# Editing a nanobody against Immunity protein 35

The target was Immunity protein 35 from Kibdelosporangium, possibly a single domain of it: MSDINAQVAEQAPRLFATVVTTGSGETTIIGWGMEFEDSAYMVTADGRNQYFLAEAENALMYIRSGPDVTPDLVFLDSRD

The starting nanobody, numbered sequentially along its chain: QVQLVETGGGSVQAGDSLTLSCAASERISSILAMGWYRQVPGKEREPVAALFSRSGSINYADSVEGRFTISRDNAKNTMYLRMSSLKPEDTAVYYCAAIVRPGSGGAFRYWGQGTQVTVSS

A model of the two together, with the target as the first chain:
Amino acid sequence: MSDINAQVAEQAPRLFATVVTTGSGETTIIGWGMEFEDSAYMVTADGRNQYFLAEAENALMYIRSGPDVTPDLVFLDSRD
Amino acid sequence: QVQLVETGGGSVQAGDSLTLSCAASERISSILAMGWYRQVPGKEREPVAALFSRSGSINYADSVEGRFTISRDNAKNTMYLRMSSLKPEDTAVYYCAAIVRPGSGGAFRYWGQGTQVTVSS
């Protein structure tokens, strides 16, 4: 058996956050999630709501925000 | 400043087809997502169809899947929503939207002015 830590790391989902930016330029994290090959899962920052998504980008269109608020998606995988 | 202009709305009978267009005033680079929303008076805008640039994937609301098709013509900077088998329940103002990250800063969401679709029984 080779290095299990390397095997797990290779199969790890991509970590991401969803944020909103107001008209004044303030940015707030509204959710944290992980994206697998065929699906994604996100929890709101307060931990009260869960979303099962086909992919992380779906959150851009479905997470509710007012007309003056812009959603954005940020993947945190900075490992090379 | 990017402007989105919807065209193609109108009044049709149940079962008919209609194609909406959304033309951008200039080439939009760094698009994260584009799509269509609709709004019935007294309710909030709801997503109908979306196209996601990073993955190339497309998502539809359950109520329209199998009947509506979203597509994009990059040469014309135009997105389309082909609506078939229209039902009275599809009556709404349809808005196109784009979410863009043009630089290192945050994203911006642009809305069109909306186009009315009316489906008579």

All structures and binding effects described here were predicted by computation, not measured.

## Round 1: Phe52 to His, Arg101 to His, Arg109 to Thr

The nanobody's Phe52, in CDR2, lay against target Glu57, Asn58 and Met61. In CDR3, Arg101 formed a salt bridge with target Asp72, while Arg109 hydrogen-bonded to target Ser65 and nearby backbone and rested on Thr70 and Pro71.

The variant was far less likely to bind, by the model, and had no reliable pose. Shorter side chains probably could not replace the arginines' polar contacts.

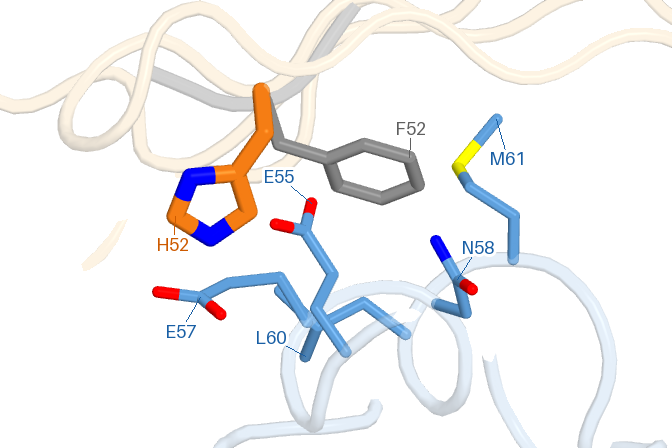
Phe52 to His, overlaid on the parent pose near target Glu57, Asn58 and Met61, with the old side chain gray, the new one orange and target residues blue. In every panel, a dashed line is a polar contact in that particular model; only those that persist from model to model count as bonds in the text.

## Round 2: Arg54 to His, Ala107 to Val

Arg54 in CDR2 paired with target Glu57 and touched Phe75. Ala107 in CDR3 sat against target Asp72.

This pair underperformed in silico, with no dependable placement. Histidine, shorter and mostly neutral, may have forfeited a salt bridge that this pose needed.

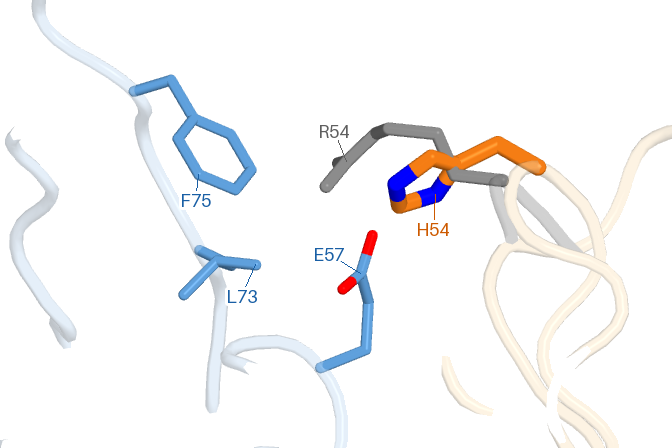
Arg54 to His, overlaid on the parent pose near target Glu57 and Phe75.

## Round 3: Arg54 to His, Arg109 to Phe

Arg54 supplied the salt bridge to target Glu57, and Arg109 the hydrogen bonds around target Ser65.

A much weaker binder was expected, and its pose was uncertain. Removing polar anchors from both loops at once was a plausible cause.

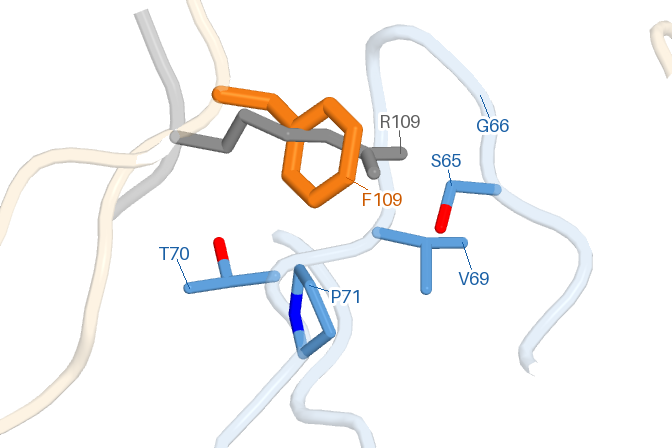
Arg109 to Phe near target Ser65, Thr70 and Pro71.

## Round 4: Ala50 to Gly, Ser57 to Asp, Arg109 to Leu

In CDR2, Ala50 touched target Met61 and Ser57 hydrogen-bonded to target Glu55. Arg109 still engaged target Ser65 and its neighbours.

The design underperformed badly in silico and found no convincing pose. Aspartate may have repelled Glu55, while glycine offered Met61 no side chain and leucine lacked arginine's hydrogen-bond donors.

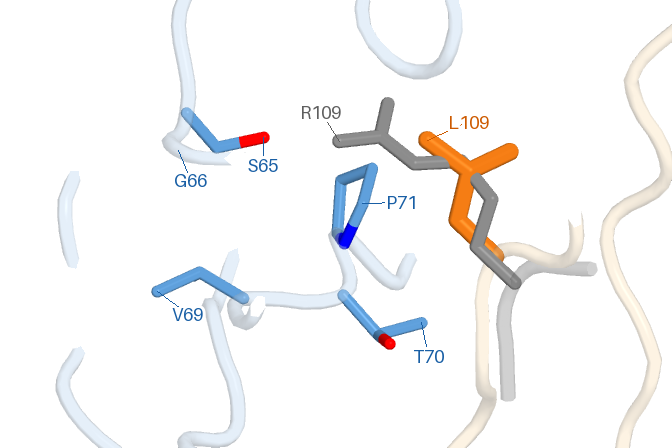
Arg109 to Leu, overlaid on the parent pose near target Ser65, Thr70 and Pro71.

## Round 5: Leu32 to Tyr, Ala107 to Val, Arg109 to Phe

Leu32 in CDR1 only grazed target Leu60 and Asp72. Ala107 rested on target Asp72, and Arg109 bonded to the stretch around target Ser65.

By the model, this variant was more likely to bind, and it became the parent sequence. The pose shifted: Tyr32 lay against target Glu57 and Leu60, Val107 met Leu60 and Pro71 and formed a backbone hydrogen bond with Pro71, and Phe109 rested on Ser65. The nanobody's Ser57 and Asn59 gained contacts with the target's helical face, while its Arg54 lost target Glu57 and its Phe52 lost target Met61.

Val107 and Phe109 had each appeared in a losing variant, so their value probably depended on their partners and the shifted pose.

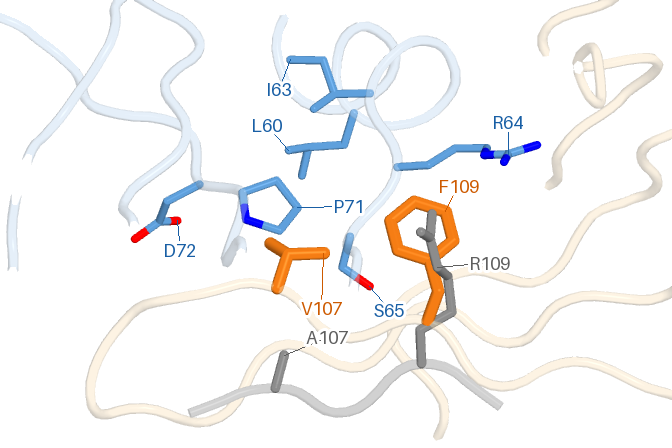
Arg109 to Phe and Ala107 to Val near target Leu60, Ser65 and Pro71, with the old binder overlaid on the new pose.

## Round 6: Tyr32 to Leu, Val107 to Ile

Tyr32 covered target Glu57 and Leu60, and Val107 fitted against target Leu60 and Pro71.

The variant was expected to be a weaker binder and could not be placed reliably. Leucine may have had too little reach, or isoleucine too much bulk.

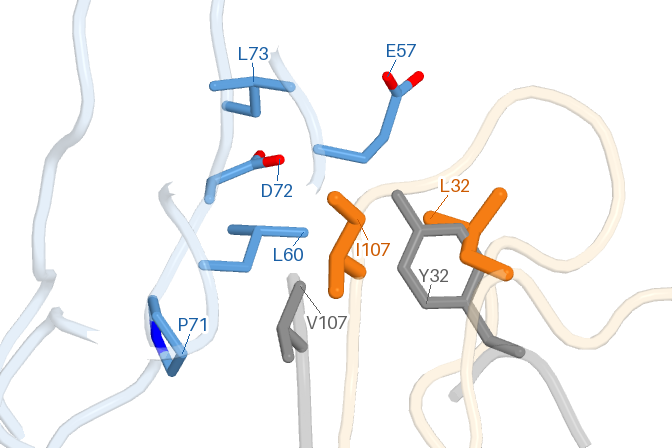
Val107 to Ile and Tyr32 to Leu near target Glu57, Leu60 and Pro71.

## Round 7: Met34 to Val, Ile99 to Phe

Neither Met34 in CDR1 nor Ile99 in CDR3 touched the target consistently in this parent sequence.

Binding became far less likely, by the model, and no clear pose emerged. The contacts did not explain this, although position 34 usually points into a nanobody's core, where valine might have disturbed packing.

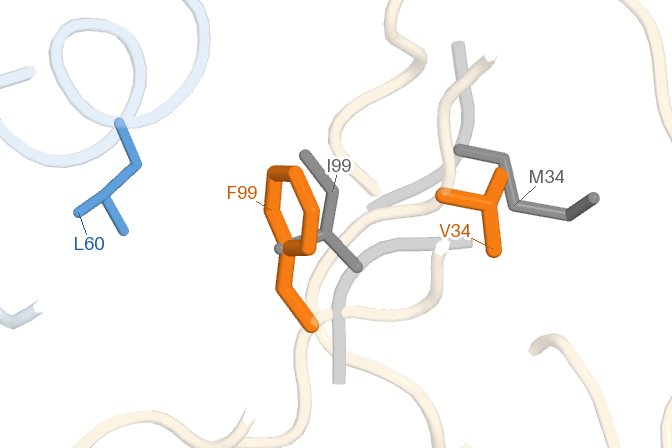
Ile99 to Phe and Met34 to Val, shown with target Leu60.

## Round 8: Tyr32 to Leu, Val107 to Gly, Phe109 to Arg

Tyr32 and Val107 shared target Leu60, and Phe109 lay on target Ser65.

In silico, the variant greatly underperformed the parent sequence and lacked a trustworthy pose. It amounted to the starting nanobody with glycine at 107, so it probably surrendered all the packing gained in round 5.

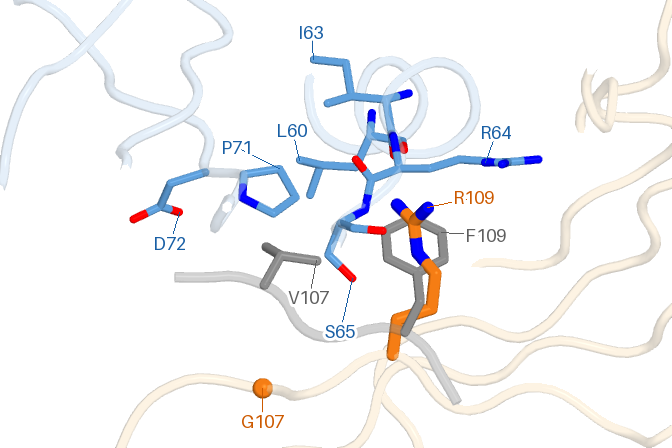
Phe109 to Arg and Val107 to Gly, overlaid on the parent pose near target Leu60, Ser65 and Pro71.

## Round 9: Asn59 to Gly, Phe109 to Ser

Asn59 in CDR2 touched target Asn58 and Met61 and hydrogen-bonded to Tyr62. Phe109 covered target Ser65.

These edits gave an expected binder that was much weaker, with an unresolved pose. Both shrank side chains, probably stripping contact from separate parts of the interface.

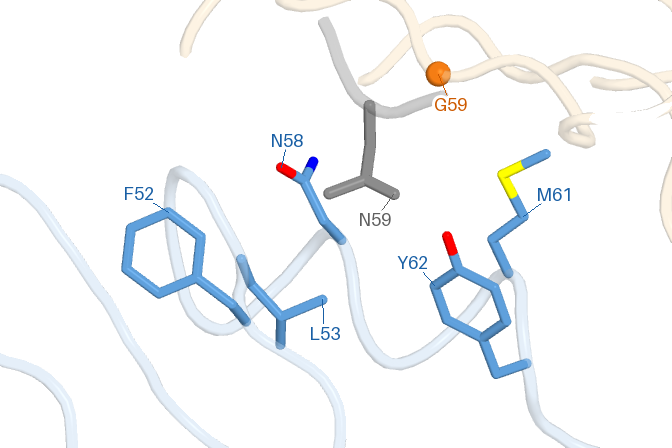
Asn59 to Gly near target Asn58, Met61 and Tyr62.

## Round 10: Tyr32 to Phe, Ile99 to Leu, Val107 to Ala

Tyr32 rested on target Glu57 and Leu60, and Val107 on target Leu60 and Pro71. Ile99 had no lasting contact.

The model rated the variant much less likely to bind and gave no firm pose. Losing tyrosine's hydroxyl or valine's nonpolar surface could have been responsible.

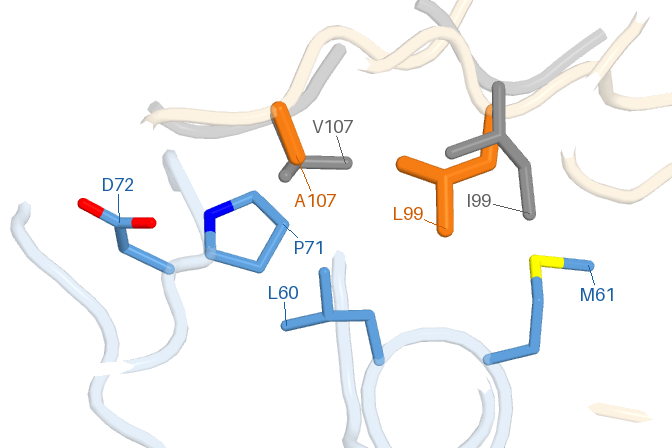
Val107 to Ala and Ile99 to Leu near target Leu60, Met61 and Pro71.

## Round 11: Pro102 to Leu, Phe108 to Lys

In CDR3, Pro102 made no consistent target contact, while Phe108 lay against target Thr70.

The pair outperformed the parent sequence in silico and was carried forward. Leu102 only brushed Thr70, and Lys108 held no stable contact. Framework Tyr37 gained packing on target Met61, while Arg101 lost a hydrogen bond to the backbone of target Leu73. These changes did not clearly explain the gain, though lysine may have suited the acidic target.

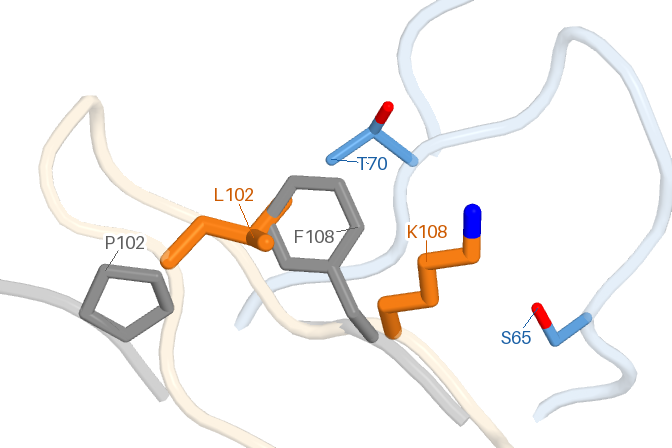
Phe108 to Lys and Pro102 to Leu near target Ser65 and Thr70.

## Round 12: Ala50 to Asn, Arg54 to Gln, Ile99 to Phe

Ala50 sat against target Met61, which Ile99 just reached. Arg54 no longer held the target.

The result was expected to be a far weaker binder, and its placement was unreliable. Asparagine's larger, polar side chain may have fitted poorly against methionine.

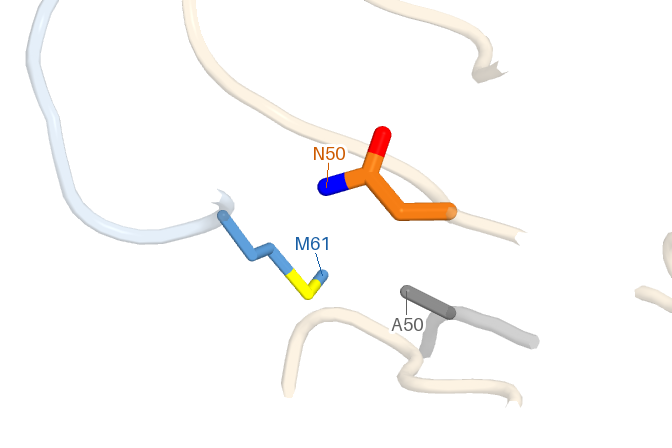
Ala50 to Asn beside target Met61.

## Round 13: Tyr32 to Val, Ser57 to Met, Leu102 to Ile

In this parent sequence, Tyr32 hydrogen-bonded to target Glu57 as well as covering it and Leu60. Ser57 hydrogen-bonded to target Glu55 and Asn58, and Leu102 brushed target Thr70.

The variant underperformed by a wide margin in silico. It adopted a different pose, in which Val32 only skimmed target Glu55, Glu57 and Asn58, and neither Met57 nor Ile102 kept contact. Losing the hydroxyls at 32 and 57 probably loosened the hold on this polar patch.

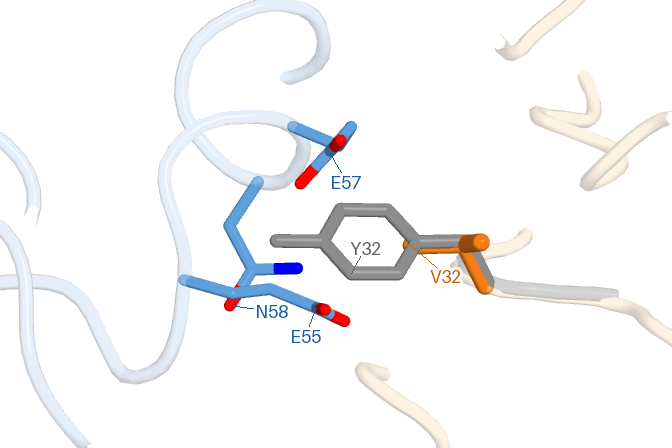
Tyr32 to Val near target Glu55, Glu57 and Asn58, with the old binder overlaid on the new pose.

## Round 14: Ala50 to Met, Arg54 to Asn, Ile58 to Leu

Of these CDR2 residues, only Ala50 consistently touched the target, at Met61.

The design was less likely to bind, by the model. Met50 still met target Met61, Asn54 and Leu58 remained disengaged, and Phe109 gained contact with target Pro71. No lost contact accounted for the decline, but methionine may have crowded a space suited to alanine.

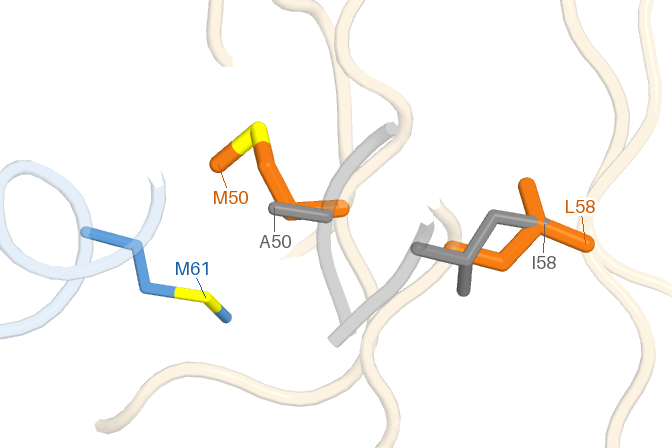
Ala50 to Met and Ile58 to Leu, shown with target Met61.

## Round 15: Arg54 to His, Ile99 to Phe, Gly103 to Pro

Arg54 and the CDR3 residue Gly103 had no regular target contacts, and Ile99 only grazed target Met61.

This variant was expected to be a stronger binder and became the parent sequence. Phe99 lay against target Leu60 and Met61, while His54 and Pro103 stayed clear. Tyr37 lost its packing on Met61, and Val107 its packing on Pro71.

The ring plausibly filled a hydrophobic patch, and proline may have stiffened the loop. Phe99 had accompanied losses in rounds 7 and 12, however, so it was not sufficient in every setting. His54 probably cost little now that the Arg54 salt bridge was already gone.

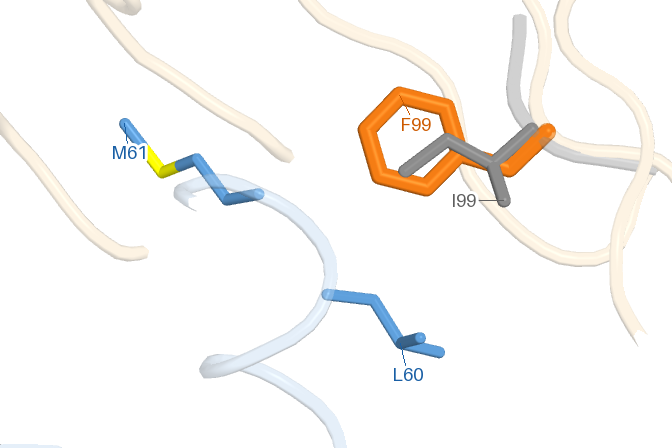
Ile99 to Phe beside target Leu60 and Met61.

## Round 16: Tyr32 to Trp, Ala50 to Val

Tyr32 hydrogen-bonded to target Glu57 and covered Leu60, while Ala50 touched target Met61.

In silico, the pair underperformed heavily. Trp32 kept the packing but not the hydrogen bond, and Val50 still touched Met61. His54 gained a hydrogen bond to target Glu57, and Asn59 lost packing on target Tyr62. The missing hydroxyl or the added bulk could have been the cause.

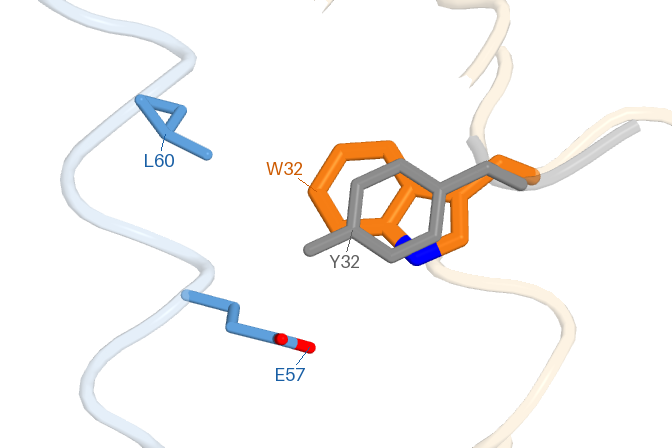
Tyr32 to Trp beside target Glu57 and Leu60.

## Round 17: Gly106 to Arg, Phe109 to Val

The backbone of Gly106 in CDR3 hydrogen-bonded to target Asp72, and Phe109 rested on target Ser65.

A far weaker binder was expected, with no credible pose. Arginine may have disrupted a backbone shape that glycine allowed, and valine offered less surface than the ring.

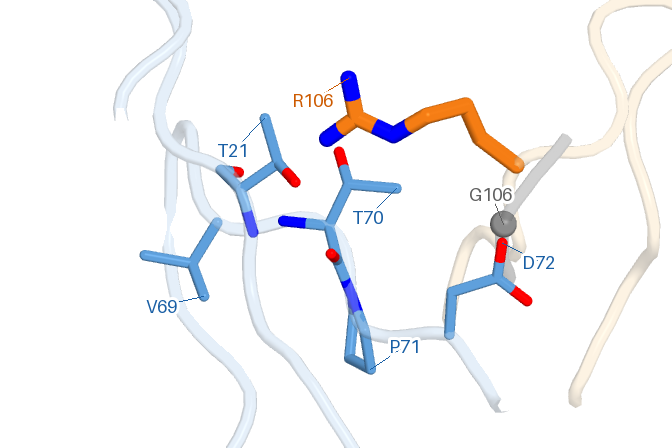
Gly106 to Arg, overlaid on the parent pose near target Thr70, Pro71 and Asp72.

## The resulting design

The best design came from round 15 and carried Tyr32, His54, Phe99, Leu102, Pro103, Val107, Lys108 and Phe109. By the model, it was far more likely to bind than the starting nanobody, although its interface was predicted with only moderate confidence.

Its sequence: QVQLVETGGGSVQAGDSLTLSCAASERISSIYAMGWYRQVPGKEREPVAALFSHSGSINYADSVEGRFTISRDNAKNTMYLRMSSLKPEDTAVYYCAAFVRLPSGGVKFYWGQGTQVTVSS

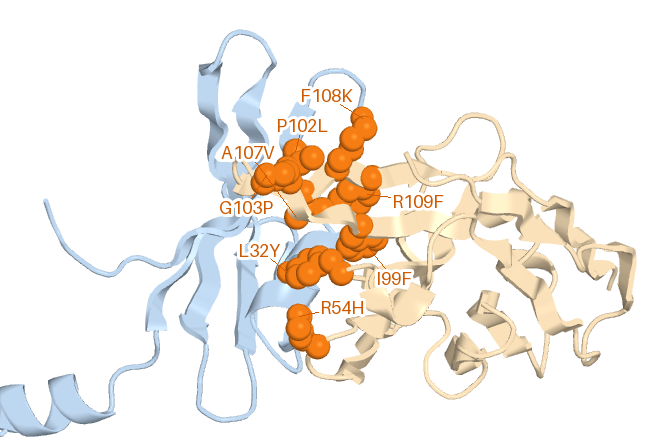
The final complex, with the target pale blue, the nanobody pale orange and side chains that differ from the start as orange spheres.

## What this target wants from a binder

Because edits always came in groups, these preferences are inferences. On the target's helical face, the predictions favored nonpolar cover for Leu60 and Met61 from the nanobody's Tyr32, Phe99 and small Ala50. They favored hydrogen-bonding side chains around that patch: Tyr32 to target Glu57, Ser57 to target Glu55 and Asn58, and Asn59 to target Tyr62. The nanobody's Phe52 and Ser55 added to this surface.

Along the target's strand, the predictions favored backbone hydrogen bonds from Gly106 and Val107 to target Asp72 and Pro71, with a positive Arg101 paired to Asp72. In the shifted pose, aromatic Phe109 suited target Ser65. The framework contributed too, with Tyr37 and Pro47 at target Met61 and Glu44 paired with target Arg64.

The predictions disfavored variants that replaced Tyr32 or Ala50, removed the polar side chains at 57 or 59, or disturbed Gly106, Val107 or Phe109 once that pose was established. Positions with little target contact, namely 54, 102, 103 and 108, offered more room for change.